# Reshaping a minibinder for a Macrococcus HNH domain protein

A phenylalanine projects from a helix near the end of the target, an HNH nuclease domain-containing protein from Macrococcus caseolyticus. Around it lie leucine, isoleucine and methionine side chains bordered by charged residues, and a 71-residue minibinder lays two helices across this surface. All structures and outcomes here are computed by a model and have not been checked by experiment.

Target sequence: MARRKKYSEELIEYVREISEGSLRDEILEKTNSKFGLKLTKERLDYLMTQNRIKTGIKTSEQRKRPIGSERETGSRKIMIKIAEPSVWEYKHIVEWRKHYGEIPKGYVVSARNRDLRDTRIENLMLLTKQQVGYLSRKTLKDIDYINDDVIKLINFMIEIKKASEKLKDK

Starting binder: DFFEKIEEIAEQIIEAVKQGFVPPEETEEKMKEAIKLYVKLEKTDDEEVKEELQEVIDDLQDFVKDAEKKR

Backbone model:
């Protein structure tokens, strides 16, 4: 269809116009804002590569971002820059510490809706690595929201297994 | 209601294991099934899900009854 393109020429030309001398995060924000889009960094990188658009900025200079800058990792987590020259931390960890302080030994900050990019404090919880194992790719992966009742039931499963292992050691 | 049933049965199984009862091999899978069905029931309130969950609860209750016979 001549009227519809996945990435219009107008979009491509805008990105080309603003790219020289700009950071990729800046290009992404401006492009999404101008066109009402939700492009990911990966899609922007693809668009730029396919259309031979370059910033003229070295990769190391692209990483010189102000404190508070955010980026999504390949593991679908948000990192936030907390200090110079390049000190980055997971945003869900930063949010947890801000509200509750230090993470107890043996625990990890996890997402109730299984999406660690959603760093609202009500979506964050502490789980042990054993609890994560039960909820992840091995046991209960179909559950899409993890409330306190689910966690309590998983704790019973863990206790049954622990008691059974002690029985075998006798 | 169903949460409390699962919780009570789980506590009974834990106590039985501490007293020397070896739980059936399928205990972990039945507990996982109960959790999945409980979560599904909270979302859907589906009568087939209720029946399926009750069957899993009954199976877990049988594990407790077996442990009580061996005390």
């Amino acid at each position: 269809m001549a009227r519809r393109k996945k990435y219009s020429e107008e979009l491509i030309e805008y990105v080309r116009e603003i790219s020289e001398g700009s950071l990729r995060d800046e290009i992404l924000e401006k492009t999404n804002s101008k066109f009402g889009l939700k492009l990911t960094k990966e899609r922007l990188d693809y668009l730029m590569t396919q259309n031979r658009i370059k910033t003229g900025i070295k990769t190391s200079e692209q990483r010189k971002r102000p404190i508070g800058s955010e980026r999504e990792t390949g593991s679908r987590k948000i990192m936030i820059k907390i200090a110079e020259p390049s000190v980055w931390e997971y945003k869900h960890i930063v949010e947890w510490r801000k509200h509750y302080g230090e993470i107890p030994k043996g625990y990890v900050v996890s997402a109730r809706n299984r999406d660690l990019r959603d760093t609202r404090i009500e979506n964050l919880m502490l789980l042990t690595k054993q609890q994560v194992g039960y909820l992840s790719r091995k046991t209960l992966k179909d559950i899409d929201y993890i409330n306190d009742d689910v966690i309590k039931l998983i704790n019973f499963m863990i206790e049954i297994k622990k008691a059974s292992e002690k029985l075998k050691d006798k | 209601d169903f949460f409390e049933k699962i919780e009570e049965i789980a506590e009974q199984i834990i106590e039985a294991v501490k007293q020397g009862f070896v739980p059936p091999e399928e205990t972990e899978e039945k507990m996982k099934e109960a959790i999945k069905l409980y979560v599904k029931l909270e979302k859907t309130d589906d009568e087939e899900v209720k029946e399926e969950l009750q069957e899993v609860i009954d199976d877990l209750q049988d594990f407790v009854k077996d442990a009580e016979k061996k005390r």

Each mutant is built on and compared with the parent sequence, the best design up to that point. Changes are always in the binder, and residues numbered above 100 always belong to the target.

## Isoleucine 14 to leucine

Ile14, in the binder's first helix, rests against the target's Phe156, Glu159 and Ile160. Does changing it to leucine strengthen the binder's hold?

Yes, predicted binding is far stronger. Leu14 meets the same residues, while in the second helix Glu28 gains a hydrogen bond to the target's Tyr134 and Ile35 reaches Val150. Leucine branches farther from the backbone and suits a helix better, which may help both helices settle onto the target. This mutant becomes the parent sequence.

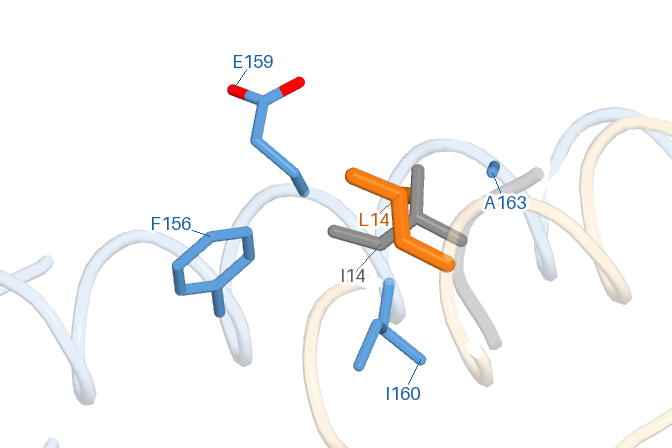
Isoleucine 14 to leucine, with the old side chain in gray, the new one in orange, and the target's Phe156, Glu159, Ile160 and Ala163 in blue. Only one of the repeated predictions is pictured each time, with dashes for its possible hydrogen bonds; the text counts only contacts that most of the models share.

## Proline 23 to aspartate

Pro23, in the loop between these helices, only grazes the target's Ser164. Would an aspartate mutant be preferred over the parent sequence?

No, neither is predicted to bind better. Asp23 finds no lasting partner. The binder's Pro24 now meets Ile160 and Ser164, but other contacts disappear, including the hydrogen bond from Glu28 to Tyr134. Gains and losses may cancel, and the parent sequence stays.

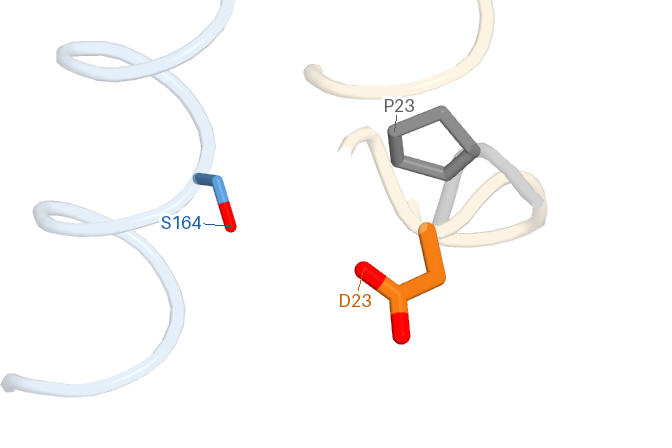
Proline 23 to aspartate, near the target's Ser164.

## Phenylalanine 3 to tryptophan and glutamate 7 to glutamine

In the first helix, Phe3 lies against the target's Asp149, Lys152 and Leu153, and Glu7 against Phe156. Is a mutant with tryptophan and glutamine here an improvement?

No, it is predicted to be on par, and neither change is kept. Trp3 retains the old contacts and adds a hydrogen bond to Asp149, while Gln7 only brushes Phe156. Position 3 appears to have room for a larger aromatic ring, though one change could be masking the other.

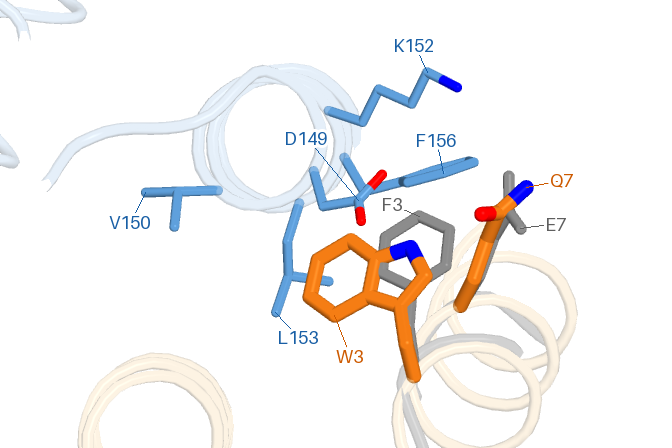
Phenylalanine 3 to tryptophan and glutamate 7 to glutamine, with the target's Asp149, Lys152, Leu153 and Phe156.

## Isoleucine 6 to methionine and alanine 10 to lysine

Ile6 touches the target's Leu153, and Ala10, one helical turn along, touches Phe156. With methionine and lysine in their places, would binding be weaker or stronger?

Weaker, the model suggests, so the parent sequence stays. Met6 extends to Phe156, and Lys10 runs past Phe156 and Ile160 to form a salt bridge with Glu159. However, the binder's Glu11 and Leu14 both lose Phe156. The longer side chains may displace better packing, but their effects cannot be separated.

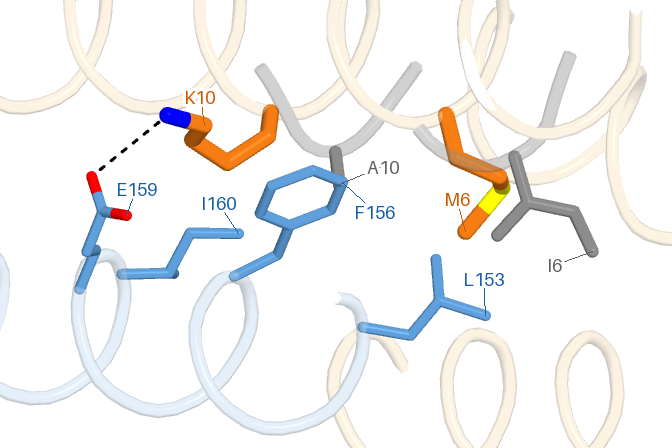
Isoleucine 6 to methionine and alanine 10 to lysine, with the target's Leu153, Phe156, Glu159 and Ile160.

## Valine 17 to tryptophan

Val17, late in the first helix, nestles against the target's Ala163, Ser164 and Leu167. Were the binder to carry tryptophan here, how would it fare?

Likely far worse, and the change is dropped. The model can no longer place the binder reliably, so there are no new contacts to read. Small target side chains let the helices approach closely here, and a bulky ring probably cannot fit between them.

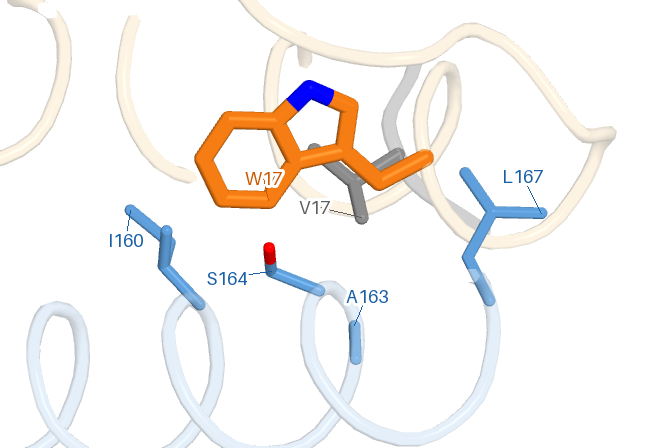
Valine 17 to tryptophan, with the target's Ile160, Ala163, Ser164 and Leu167.

## Valine 17 to histidine and isoleucine 35 to serine

Val17 again starts beside Ala163, Ser164 and Leu167, while Ile35, in the second helix, sits among the target's Leu140, Val150, Leu153 and Met157. Does a mutant with histidine at 17 and serine at 35 bind less well?

Yes, far less well by prediction, and it is set aside. No dependable bound arrangement emerges. Histidine puts another ring in a tight spot, and serine would leave a hydrophobic hollow largely empty. Either could be responsible.

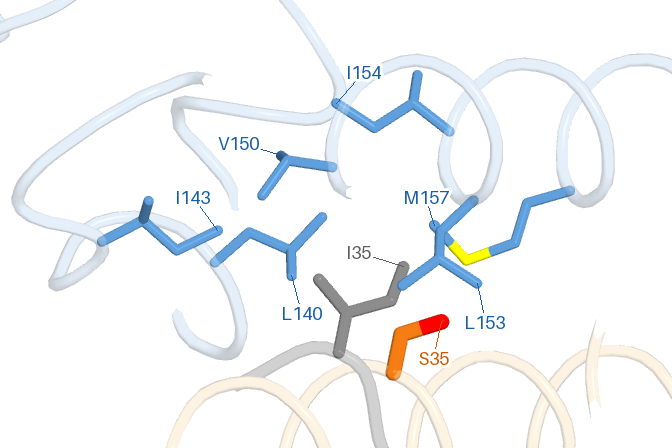
Isoleucine 35 to serine, among the target's Leu140, Val150, Leu153 and Met157.

## Phenylalanine 3 to leucine

Phe3 spreads its ring across the target's Asp149, Lys152 and Leu153. Does leucine in its place tighten the binder's grip?

No, modelled binding gets far weaker, and phenylalanine stays. Leu3 keeps Asp149 and Leu153 but misses Lys152. The binder's Tyr38 also loses its hydrogen bond to Asp149, and Leu14 loses Phe156. Since the tryptophan mutant holds level, this position seems to need a broad aromatic face as well as hydrophobicity.

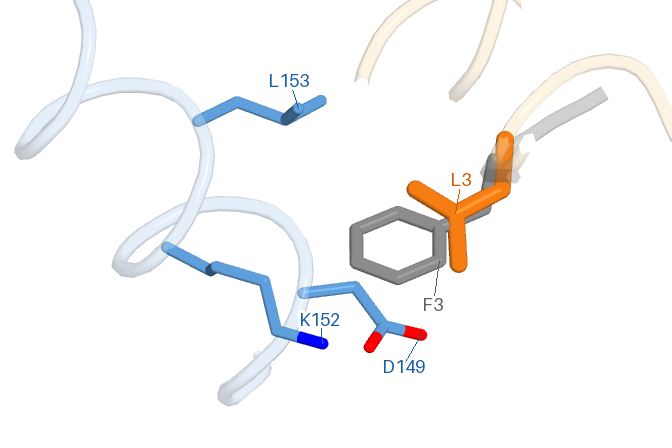
Phenylalanine 3 to leucine, with the target's Asp149, Lys152 and Leu153.

## Glutamate 29 to glutamine

Glu29, in the second helix, forms a hydrogen bond with the target's Thr139. Would glutamine be preferred here?

No, the prediction favors neither, so the parent sequence stands. Gln29 makes the same hydrogen bond. It has the same reach as glutamate, which suggests that the negative charge matters little.

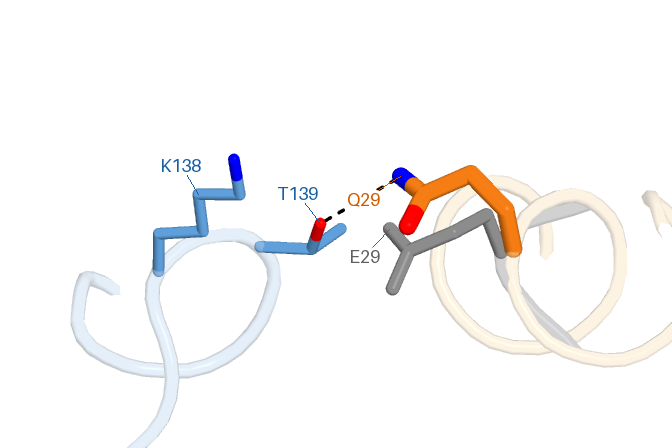
Glutamate 29 to glutamine, beside the target's Lys138 and Thr139.

## Isoleucine 13 to glutamate and isoleucine 35 to tyrosine

Ile13, in the first helix, leans on the target's Ile160, and Ile35 fills the hollow formed by Leu140, Val150, Leu153 and Met157. Do glutamate at 13 and tyrosine at 35 make an improvement?

No, they are a large predicted step backward and are discarded. The model finds no convincing way to seat this mutant. Glutamate brings charge to a nonpolar contact, and tyrosine may overfill the hollow. Both replacements of Ile35 fare badly, but each comes with another change that could be to blame.

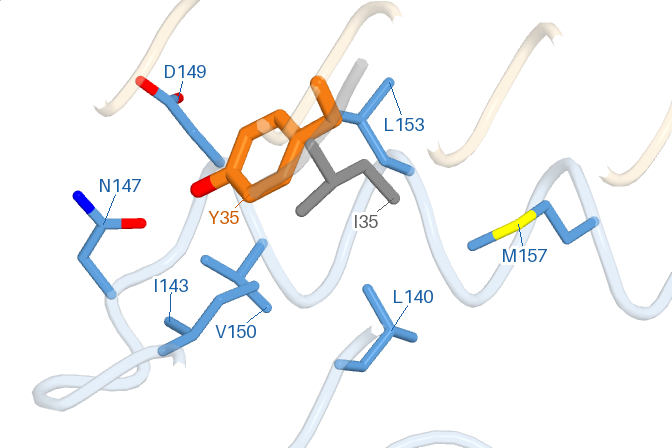
Isoleucine 35 to tyrosine, with the target's Leu140, Ile143, Val150, Leu153 and Met157.

## Glutamate 11 to tryptophan and lysine 18 to threonine

Along the first helix, Glu11 touches the target's Phe156 and Lys18 skims Ala163. Would tryptophan at 11 and threonine at 18 weaken binding or strengthen it?

Probably neither, as the predictions are roughly equal, and the parent sequence is retained. Trp11 still touches Phe156, and Thr18 still makes only slight contact with Ala163. These positions probably lie at the rim, where side chains can turn toward solvent.

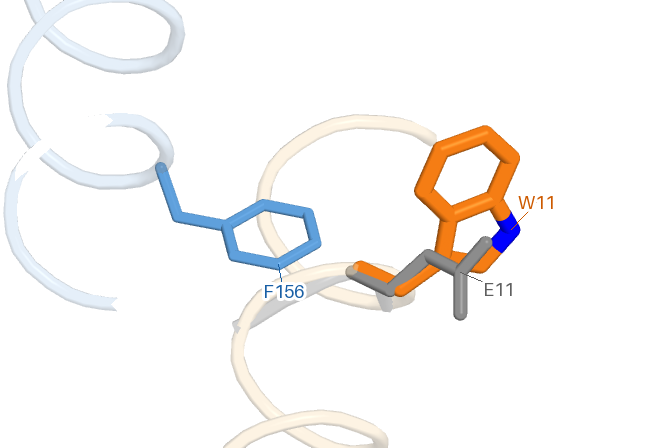
Glutamate 11 to tryptophan, beside the target's Phe156.

## Isoleucine 6 to tryptophan and glutamate 7 to leucine

Ile6 contacts the target's Leu153, and its neighbor Glu7 contacts Phe156. How would a binder with tryptophan at 6 and leucine at 7 compare with the parent sequence?

It is expected to do far worse and is not carried forward. Trp6 and Leu7 keep the same partners, so the contacts do not explain the drop. Crowding by tryptophan is one possibility, and the loss of a negative charge near the target's Lys152 is another, although the earlier mutant with Gln7 holds level without that charge.

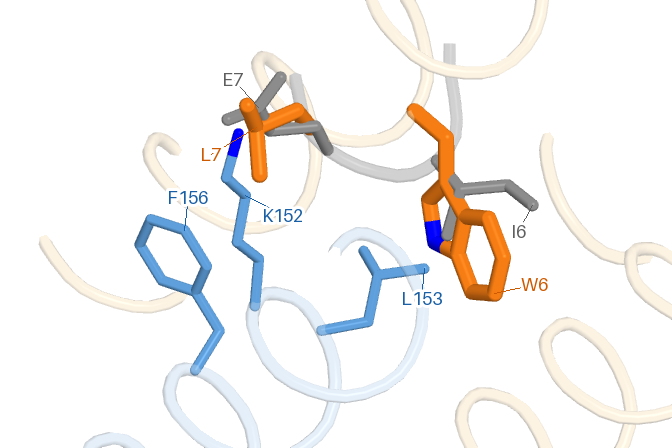
Isoleucine 6 to tryptophan and glutamate 7 to leucine, with the target's Lys152, Leu153 and Phe156.

## Valine 39 to phenylalanine

Val39, in the second helix, meets Ile143 in a target loop. Does a phenylalanine mutant bind less well?

Yes, its predicted binding is weaker, so valine stays. Phe39 leaves Ile143 for Asn147 and Val150. Meanwhile the binder's Ile35 loses Val150, and Tyr38 loses its hydrogen bond to Asp149. The ring seems too large for valine's place and appears to disturb its neighbors.

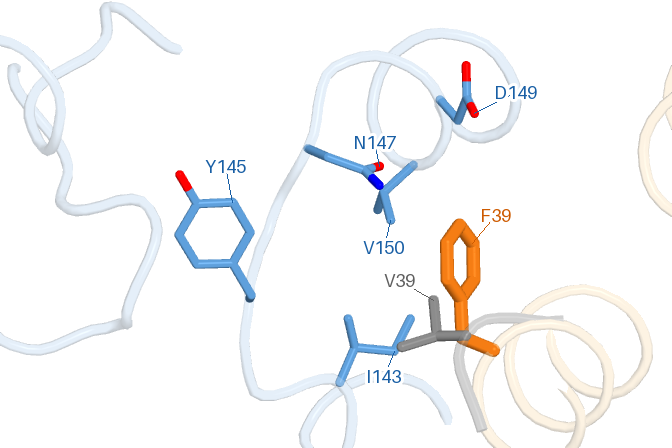
Valine 39 to phenylalanine, with the target's Ile143, Asn147, Asp149 and Val150.

## Glutamate 7 to isoleucine and glutamate 28 to leucine

Glu7 lies beside the target's Phe156, while Glu28 rests against Tyr134 and forms a hydrogen bond with it. Do isoleucine at 7 and leucine at 28 strengthen the interaction?

No, computed binding gets weaker, and both glutamates remain. Ile7 touches Leu153 as well as Phe156, but Leu28 abandons Tyr134 for Met157, and the binder's Ile35 loses Val150. The added hydrophobic contact may not repay the lost hydrogen bond, though neither change is tested alone.

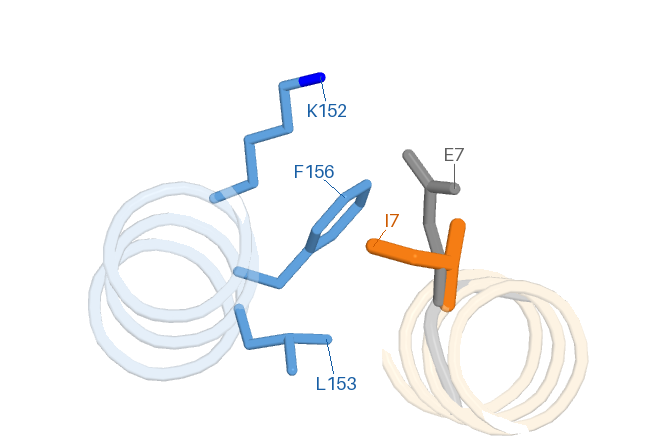
Glutamate 7 to isoleucine, with the target's Lys152, Leu153 and Phe156.

## Alanine 10 to proline and glutamate 29 to aspartate

Ala10 faces the target's Phe156, and Glu29 makes its hydrogen bond to Thr139. Would a mutant with proline at 10 and aspartate at 29 be preferred?

No, the parent sequence is predicted to bind better and is kept. Pro10 still touches Phe156, but the binder's Glu7 no longer does, and the shorter Asp29 loses its hold on Thr139. Proline cannot donate a backbone hydrogen bond and may distort the helix. Either change could contribute.

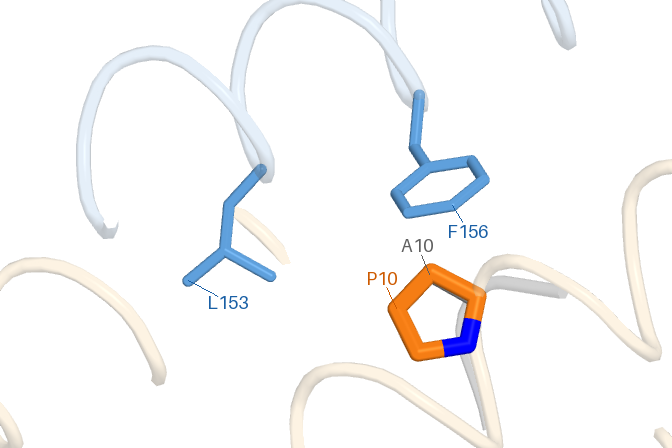
Alanine 10 to proline, with the target's Leu153 and Phe156.

## Alanine 10 to phenylalanine and lysine 32 to alanine

Ala10 touches only Phe156 on the target, while Lys32, in the second helix, stretches across Tyr134, Thr139, Leu140 and Met157. Are phenylalanine at 10 and alanine at 32 an improvement?

Yes, the model predicts better binding, and both changes enter the parent sequence. Phe10 contacts Leu153 as well as Phe156. Ala32 keeps Thr139 and Leu140, and the binder's Glu28 gains a salt bridge with the target's Arg137. The ring may add nonpolar packing without lysine's charge or proline's strain, while removing Lys32 may free Glu28 to pair with the arginine. The credit belongs to the pair.

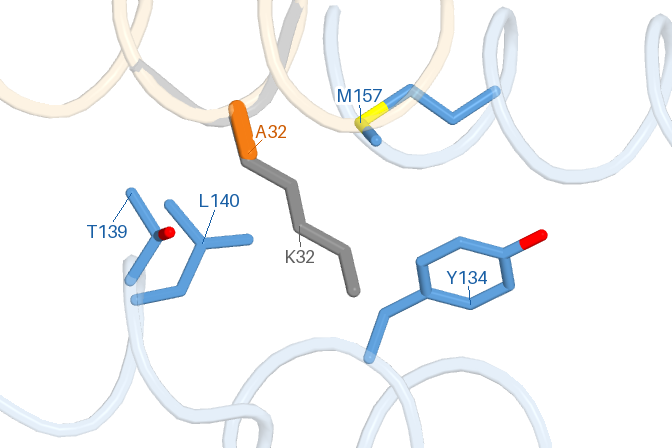
Lysine 32 to alanine, with the target's Tyr134, Thr139, Leu140 and Met157.

## The best design

The best design combines isoleucine 14 to leucine, alanine 10 to phenylalanine and lysine 32 to alanine. Its interface is modelled with confidence, and it is predicted to bind far better than the starting binder.

Final binder: DFFEKIEEIFEQILEAVKQGFVPPEETEEKMAEAIKLYVKLEKTDDEEVKEELQEVIDDLQDFVKDAEKKR

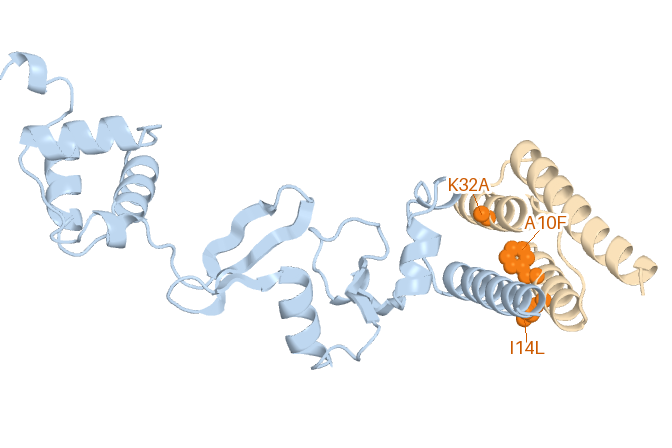
The whole final complex, with the target in pale blue, the binder in pale orange and the changed side chains as orange spheres.

## What this target wants from a binder

The predictions favor close hydrophobic packing along the target helix bearing Leu153, Phe156 and Ile160. On the binder's first helix, that means an aromatic ring at position 3, leucine at 14 and a compact side chain such as valine at 17. Phenylalanine at 10 is favored together with alanine at 32. Valine suits position 39, and the isoleucines at 6, 13 and 35 are best retained, although the evidence for them comes only from paired changes.

Polar contacts border this core in the final model. The binder's Glu28 pairs with the target's Tyr134 and Arg137, Glu7 with Lys152, Tyr38 with Asp149, and Lys43 with Asp144. Binder positions 11, 18, 23 and 29 accept some variation with little predicted effect.

The predictions argue against bulky rings at 17 or 39 and against giving up the ring at 3. Less directly, they discourage charge at 10 or 13, proline within the first helix, a much smaller or larger residue at 35, and hydrophobic replacements for the glutamates at 7 and 28. An added salt bridge or hydrogen bond does not by itself improve predicted binding, so each change is best judged by how the whole interface fits around it.